A lone arginine set in a strand, with mostly greasy neighbours and a tyrosine close by, is the most distinctive residue of this site, because it offers a binder a fixed positive charge to pair with. It belongs to Cas2, the bacterial CRISPR-associated endoribonuclease, which works with Cas1 when bacteria store new spacers. Everything here, structures and binding outcomes alike, is computed; none of it is measured.

Target sequence: MTQLQCSKRIFVYDEFIAEERRKYLVVVIYDIVDNRRRAAFAKYLKGFGVRVQKSAFECILPSSKYEKLIKGIPKLIGKEDQIRVYKLTSNADIRAWGTVDLVEEEEVVIL

Starting binder, a helical minibinder: SFSLREKEGYINLFMNIAIGEVRAGMPKSQVDDLLAVFKHVLRGTPELQRVVERAMRIIARLDSPEDIVRELQRAHREGLRIVRRLIRAQ

This is the structural model for those sequences.
Amino acid sequence: MTQLQCSKRIFVYDEFIAEERRKYLVVVIYDIVDNRRRAAFAKYLKGFGVRVQKSAFECILPSSKYEKLIKGIPKLIGKEDQIRVYKLTSNADIRAWGTVDLVEEEEVVIL
Amino acid sequence: SFSLREKEGYINLFMNIAIGEVRAGMPKSQVDDLLAVFKHVLRGTPELQRVVERAMRIIARLDSPEDIVRELQRAHREGLRIVRRLIRAQ
């Protein structure tokens, strides 16, 4: 197995968004060892969102583009790289690659 | 830019994520990256951004996960107090 993918859910109550127009705040944090691979990964992410830190991106995506983002990651990373992708709205879905301990699933009620 | 009500939701979500990640052993450099994104999510509300900035500065000087969690919890409470006040003032 060349890559380990883990997922975890953190629930946030989201009462205001119709399902058809739903977009998700997607956060990508990464630690990619190789400079060339890191630059290629950042270029890939620029097609989805904006860089907010050296190794962190913010994206606002509908579900179809989120799935496209996820599908493209495995071919851009190596075994020593660490990537976390947080899909944030009514549920927090975490996708991670590398050696990771994932956050335990939690429910958060927004009042 | 997100509304104040959306920012209130993101305060809860980001802080819960950050606390859980610290407890699971996330390195401080990645915690800093996560908080930098959170600060950007709060753009347009400088008072909320300053809460995150202060937390980032304090955490940079902390070494123990327990101390980092305590600071995140303090920042969480401060952020909620501020955003709720701003919502009421609309």

The arginine is R84 of the target. Around it lie the nonpolar strand residues L25, V27, I29, V52 and L88, the aromatic Y86, and a more polar edge with Q53 and E58. In the starting model, helix 1 of the binder lays Y10, L13, F14 and I17 over L25, V27, Y86 and L88, while the binder's E21 forms a salt bridge with R84 and a hydrogen bond to Y86. Helix 2 covers the other half: V37 sits on V27 and V52, V41 on L25, and D32 hydrogen-bonds to Q53. H40 and, in the loop just after, R43 both reach E58. This starting binder is the first reference.

The first mutant carries Y10->M + L13->F + I17->W, all on helix 1. In the reference, Y10 rests on L25, L13 on L88 and I17 on Y86. Assuming the binder acquires Y10->M + L13->F + I17->W, the complex with the target is predicted to be far less stable. The reference stays. The model finds no placement it can trust, so there are no new contacts to read. The bulkier F and W may not fit in the space L and I leave, but the three changes can't be separated.

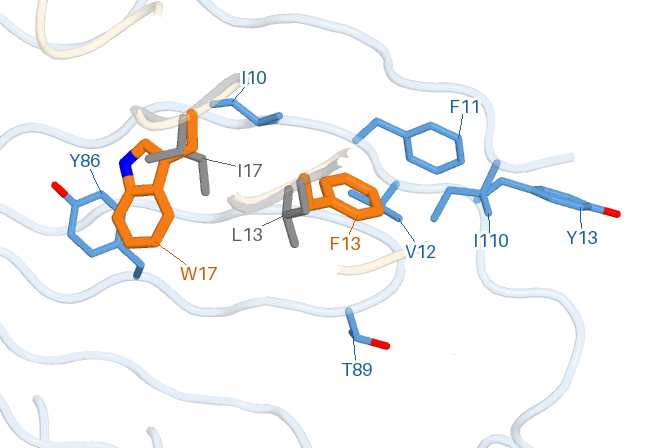
L13->F and I17->W near the target's Y86, T89 and I110, laid onto the earlier pose, with old side chains gray, new ones orange and target residues blue. Dashes in these pictures mark polar contacts in a single prediction; the discussion ignores those that don't recur across predictions.

The next mutant has one change on helix 2, V41->Y. V41 sits against the target's L25. What V41->Y produces, where the target is concerned, is much weaker predicted binding, and the reference is kept. Again no reliable pose comes out. Tyrosine is far larger than valine, so crowding is the likely reason.

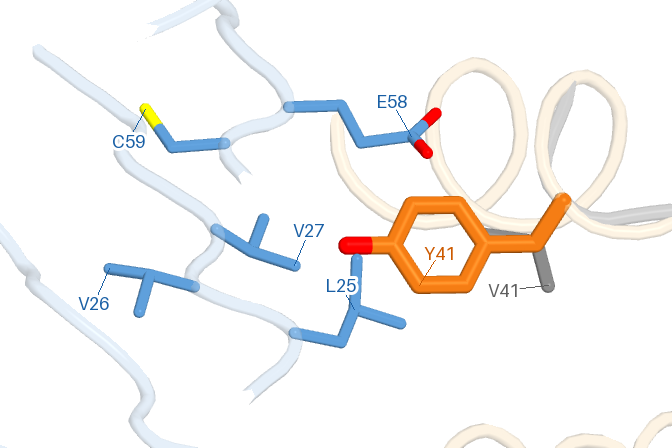
V41->Y laid onto the earlier pose, near the target's L25, V27 and E58.

A24->S lies near the end of helix 1, where A24 only grazes the target's D101 and L102. If A24->S is engineered into this binder, the target is expected to find it much the same partner. The reference doesn't change. S24 makes no lasting contact with the target. Both side chains are small, and there was little contact to lose.

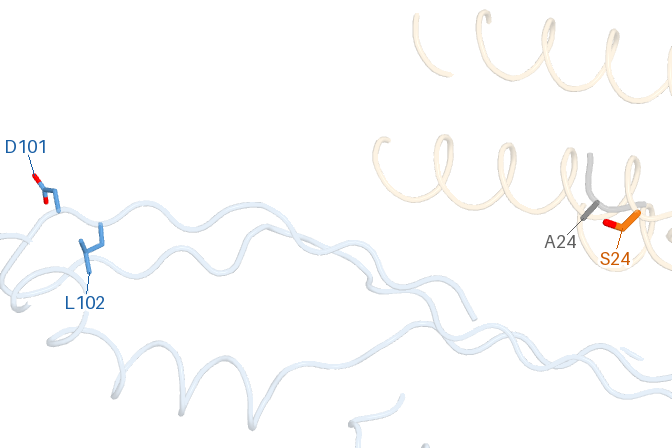
A24->S near the target's D101 and L102.

E21->Y changes the helix 1 residue that faces the arginine. In the reference, E21 forms the salt bridge with R84 and also hydrogen-bonds to Y86 and packs against it. Predicted binding after E21->Y is much weaker, and the reference stands. The mutant has no dependable pose. Tyrosine carries no negative charge, so the likely loss is the charge pairing with R84.

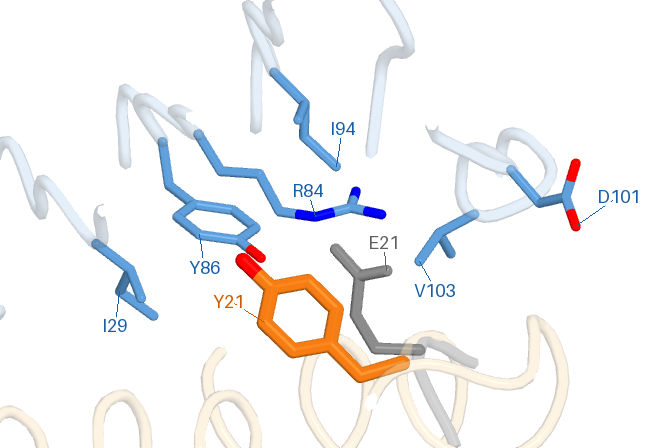
E21->Y laid onto the earlier pose, near the target's R84 and Y86.

The next mutant combines L13->Q + G20->A + A24->S, all on helix 1. L13 rests on L88, G20 has no steady contact with the target, and A24 has only its light touch on D101 and L102. Predicted consequence of L13->Q + G20->A + A24->S: strengthened binding. All three changes carry forward into a new reference. Q13 still covers L88 and adds a hydrogen bond to the backbone of T89, while A20 and S24 touch nothing steadily. The pose shifts, bringing E6 onto S90 and Y10 onto T89 and S90. The polar Q can make a side-chain hydrogen bond that L can't, which may contribute. A24->S alone made little difference on the starting binder, but the shares of the other two remain open.

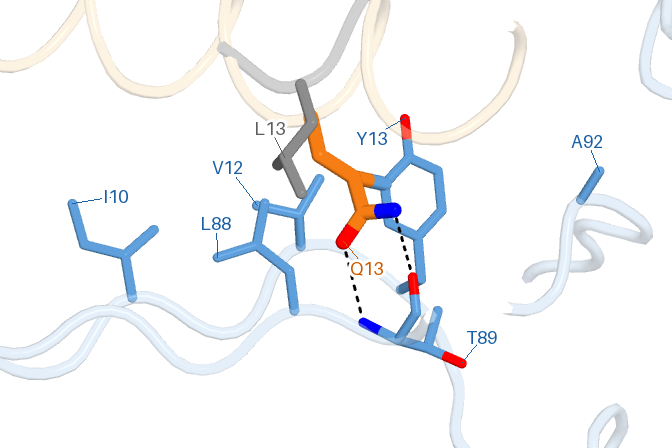
L13->Q near the target's L88 and T89.

D33->N is a single change on helix 2, where D33 lies against I29. Assuming the binder acquires D33->N, the complex with the target is predicted to be more stable, and this mutant becomes the reference. N33 keeps I29, adds A56 and hydrogen-bonds to Q53. Nearby, Q30 exchanges a hydrogen bond to R84 for one to the backbone of Y30, L34 now packs against Y86, and V37 reaches A56. N is about the size of D but uncharged, which probably suits this neutral patch better.

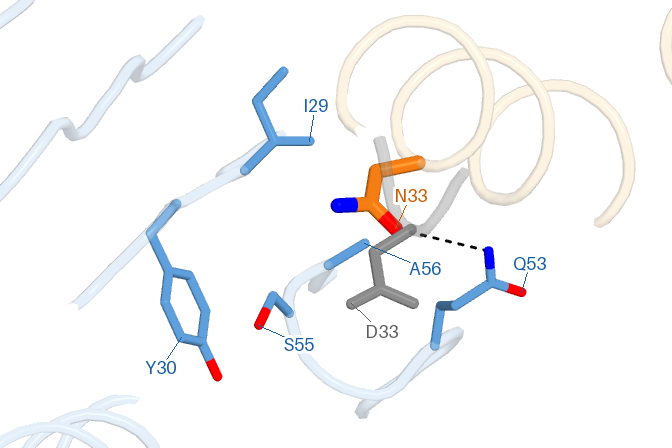
D33->N near the target's I29, Q53 and A56.

The next mutant is N16->M + N33->H + L34->Y. N16, on helix 1, has no steady contact; on helix 2, N33 lies on I29 and A56 with its hydrogen bond to Q53, and L34 packs against Y86. What N16->M + N33->H + L34->Y produces, where the target is concerned, is weaker predicted binding. The reference remains. H33 packs on I29, Q53 and S55 and hydrogen-bonds to both D31 and Q53; Y34 stays on Y86, and M16 touches nothing steadily. Q13 now packs on T89, and Q30 packs on I29 and regains its hydrogen bond to R84, but loses the one to the backbone of Y30. D32 also loses its hydrogen bond to Q53. With gains and losses mixed, the contacts don't settle the cause.

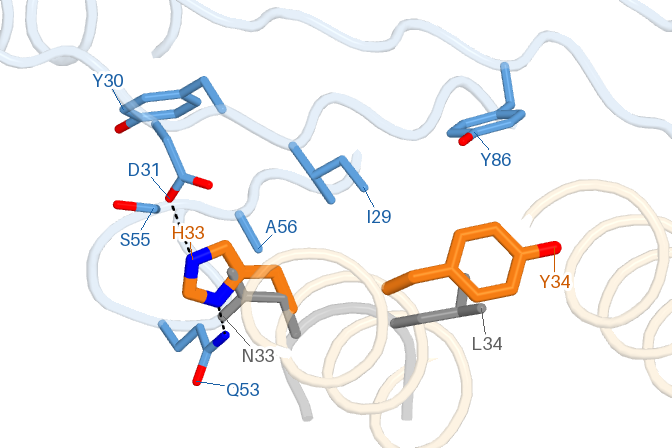
N33->H and L34->Y near the target's D31, Q53, S55 and Y86.

Y10->L + F14->L + E21->L changes three helix 1 contacts. Y10 covers L25 and L88, F14 covers L25, V27 and L88, and E21 holds R84 and Y86. If Y10->L + F14->L + E21->L is engineered into this binder, the target is expected to find it a much looser partner. The reference is unchanged, and the model offers no trustworthy pose. Loss of the negative charge opposite R84 is a likely part of it, in line with E21->Y, though the two lost aromatic rings may matter too.

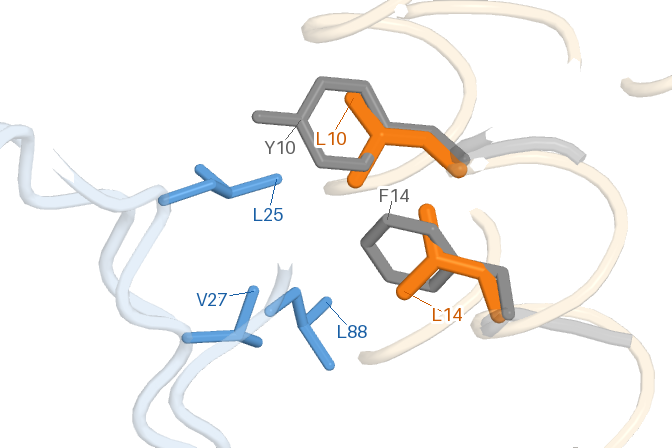
Y10->L and F14->L laid onto the earlier pose, near the target's L25, V27 and L88.

The next mutant is I17->A + E21->V + N33->R. I17 packs on Y86 and L88, E21 pairs with R84 and also bonds to and packs on Y86, and N33 lies on I29 and A56 and bonds to Q53. Predicted binding after I17->A + E21->V + N33->R is much weaker, so the reference holds. A17 and V21 still touch Y86, but L88 and the salt bridge to R84 are gone from these positions. R33 rests on I29, hydrogen-bonds to the backbone of Y30 and forms a salt bridge with D31. The pose shifts: L34 reaches I29, while Q30 loses the backbone of Y30, D32 loses Q53 and V37 loses A56. The new salt bridge evidently doesn't make up for the rest, and the missing acid at 21 is a likely factor.

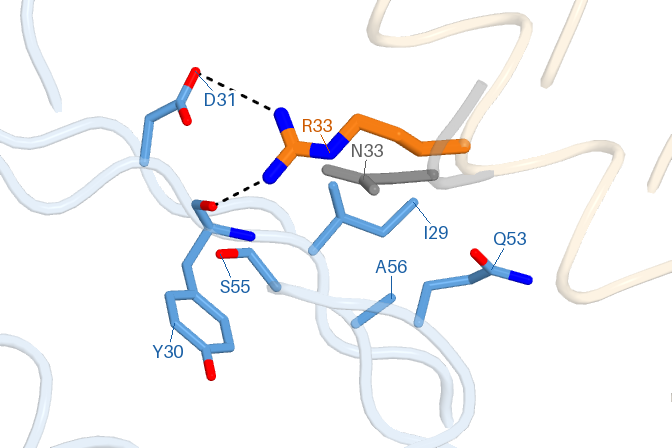
N33->R near the target's I29, Y30, D31 and Q53.

G79->L sits on helix 4, where G79 has no steady contact with the target. Predicted consequence of G79->L: binding preserved, near enough. The reference stays as it is. L79 makes no lasting contact either, which fits a position away from the interface.

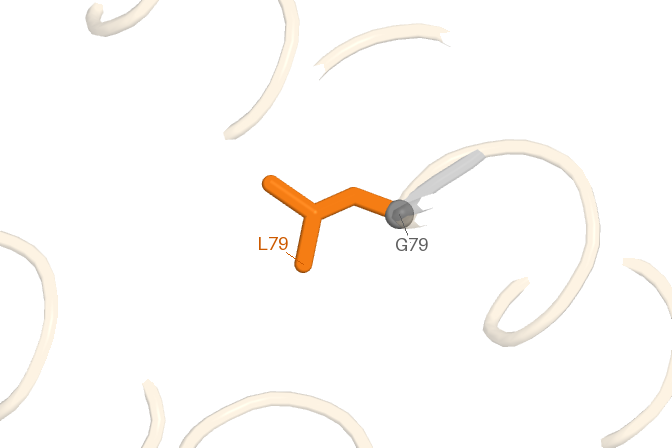
G79->L with the old binder laid onto the new pose, and no target residue close enough to be drawn.

Q13->I + A20->W returns to helix 1. Q13 packs on L88 and hydrogen-bonds to the backbone of T89; A20 has no steady contact. Assuming the binder acquires Q13->I + A20->W, the complex with the target is predicted to be less stable. The reference is retained. I13 still covers L88 but has lost the hydrogen bond, and W20 lands on V108. The pose shifts, F2 lets go of I60, and Q30 loses the backbone of Y30. Isoleucine's side chain can't hydrogen-bond, which may explain part of the loss, but W20 can't be ruled out.

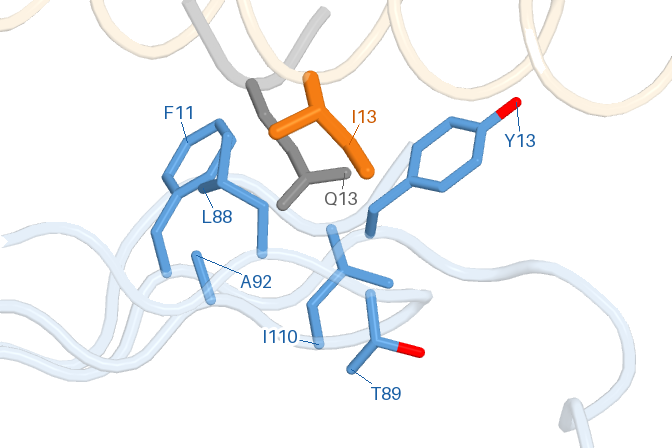
Q13->I near the target's L88, T89 and I110.

N12->D + N16->F changes two helix 1 residues that have no steady contact with the target. What N12->D + N16->F produces, where the target is concerned, is weaker predicted binding, and the reference stays in place. Neither D12 nor F16 gains a lasting contact. The pose shifts and V37 loses A56, which is too little to explain the result.

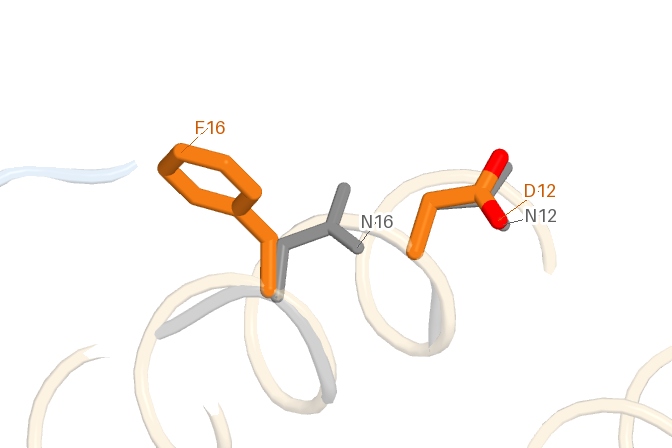
N12->D and N16->F with the old binder laid onto the new pose, and no target residue close enough to be drawn.

F38->L + M56->R pairs a change on helix 2 with one on helix 3. Neither F38 nor M56 has a steady contact with the target. If F38->L + M56->R is engineered into this binder, the target is expected to find it a tighter partner, and both changes pass into a new reference. R56 hydrogen-bonds to Q53, while L38 still touches nothing steadily. L34 gains I29, V37 loses A56, and E21 no longer packs on Y86. Arginine can hydrogen-bond where methionine's side chain can't, so R56 is a plausible contributor, but the effect of L38 isn't isolated.

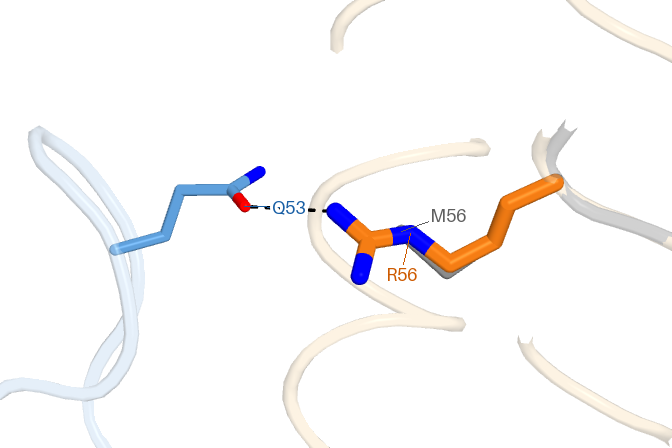
M56->R near the target's Q53, with the old binder laid onto the new pose.

G9->Q is a single change on helix 1, at a residue with no steady contact. Predicted binding after G9->Q is about the same, and the reference doesn't move. Q9 gains no lasting contact of its own, although N16 now touches L111 and E21 packs on Y86 again. These small gains don't register in the prediction.

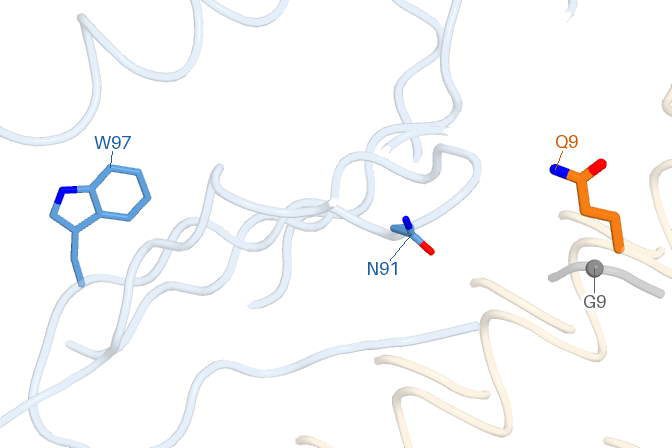
G9->Q near the target's N91 and W97.

E6->R + R56->K swaps charged residues on helices 1 and 3. E6 packs on S90, and R56 hydrogen-bonds to Q53. Predicted consequence of E6->R + R56->K: binding more or less preserved. The reference is kept. R6 still sits on S90, K56 still bonds to Q53, and E21 packs on Y86. Lysine is also long and positively charged, so it probably does much the same job as arginine at 56.

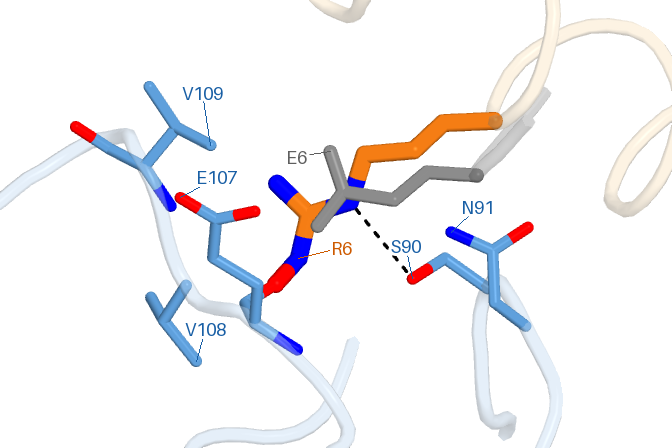
E6->R near the target's S90, N91 and E107.

E6->N + Q13->M acts on helix 1 again. E6 packs on S90, and Q13 hydrogen-bonds to the backbone of T89. Assuming the binder acquires E6->N + Q13->M, the complex with the target is predicted to be far less stable, so the reference remains. No pose can be relied on. Methionine is a poor substitute for glutamine's hydrogen bond, which may be part of the reason, though N6 comes with it.

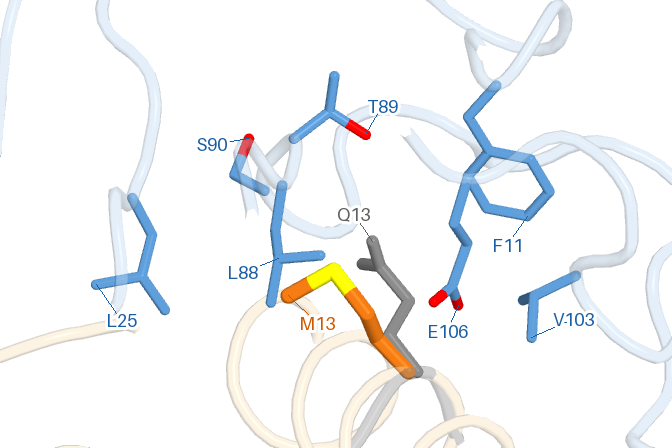
Q13->M laid onto the earlier pose, near the target's L88, T89 and S90.

F2->L + D32->S joins a change near the start of the chain to one on helix 2. F2 brushes E58 and I60, and D32 hydrogen-bonds to Q53. What F2->L + D32->S produces, where the target is concerned, is weaker predicted binding. The reference stays. L2 has no steady contact, S32 makes only a faint one with Q53, and N33 and R56 lose their hydrogen bonds to Q53 as well. Serine is shorter than aspartate and uncharged, which may loosen the hold on Q53, but F2->L could also contribute.

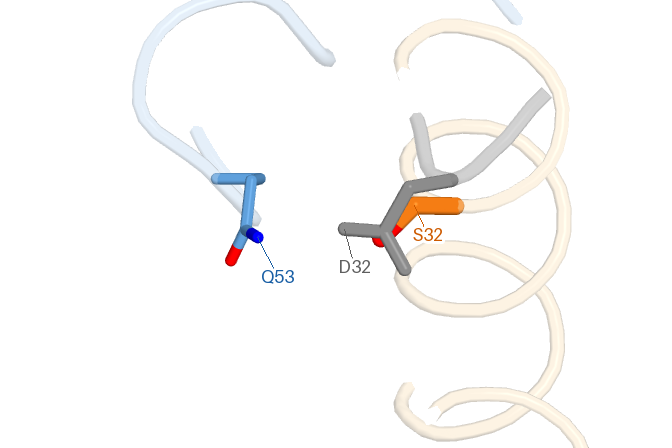
D32->S near the target's Q53.

I17->N + H40->K touches both main helices. I17 packs on Y86; H40 packs on V52 and hydrogen-bonds to E58. If I17->N + H40->K is engineered into this binder, the target is expected to find it a much looser partner, and the reference is not replaced. N17 still touches Y86, and K40 keeps V52 and forms a salt bridge with E58. E21 gains packing on Y86 and M26 reaches I29, but V41 loses L25 and R43 loses its own salt bridge with E58. A polar N is a doubtful match for a greasy contact, though the two changes can't be told apart.

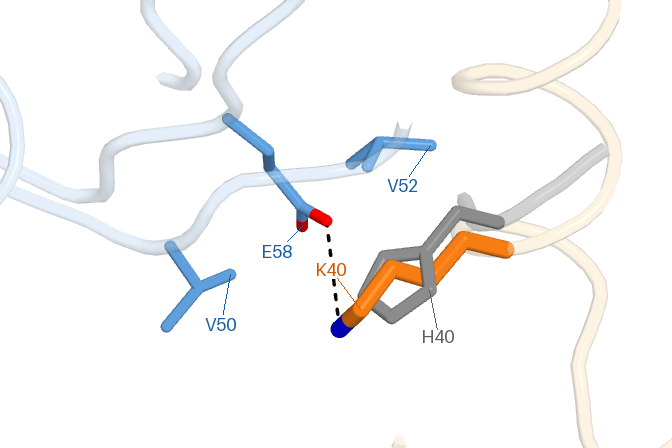
H40->K near the target's V50, V52 and E58.

No further mutants follow, so the best design overall is the reference set by F38->L + M56->R. It differs from the starting binder by L13->Q, G20->A, A24->S, D33->N, F38->L and M56->R, and is predicted to bind far more strongly.

Final binder: SFSLREKEGYINQFMNIAIAEVRSGMPKSQVDNLLAVLKHVLRGTPELQRVVERARRIIARLDSPEDIVRELQRAHREGLRIVRRLIRAQ

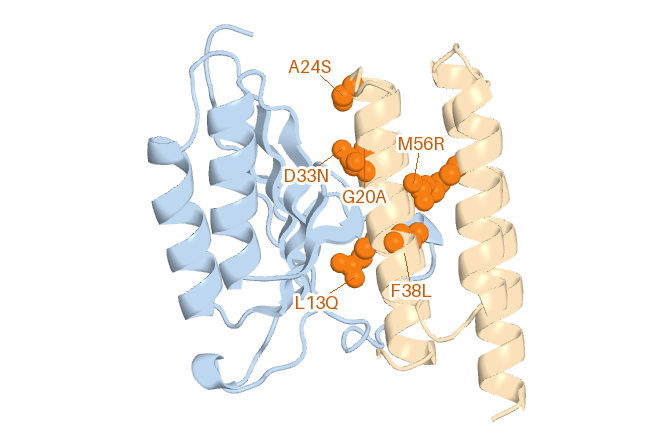
The whole final complex, with the target pale blue, the binder pale orange and the side chains that differ from the start shown as orange spheres.

What the predictions favor for this target starts with an acid opposite R84. E21 fills that role, and the evidence is firmest here: Y alone is predicted to be much worse, and L and V both appear in mutants that fall just as far.

Beside it, the greasy strands want a well-fitted nonpolar and aromatic surface: Y10 and F14 over L25, V27 and L88, I17 on Y86, and V37 and V41 on the helix 2 side. V41 should stay small, since Y alone costs a great deal. Replacements at 10, 14 and 17 also do badly, but always alongside other changes, so keeping the original residues is the cautious choice.

Near T89, position 13 seems to favor a polar side chain that can reach the backbone. Q arrives with a gain, and I and M with losses, though never alone.

Around Q53, the predictions favor polar side chains of the right size. N33 is a clear improvement over D on its own, while H and R there come only in mutants that lose. D32 appears worth keeping, and a long, positively charged residue suits position 56, where R and K look interchangeable. At E58, H40 and R43 work together in the final model; K40 makes its own salt bridge, but in a mutant that fares badly.

Positions 9, 24 and 79 tolerate change with little effect. Lack of contact isn't a licence for anything, though, as N12->D + N16->F shows. The things to avoid are losing the acid at 21, forcing bulk into position 41, and counting a new salt bridge as a gain when the contacts around it come apart.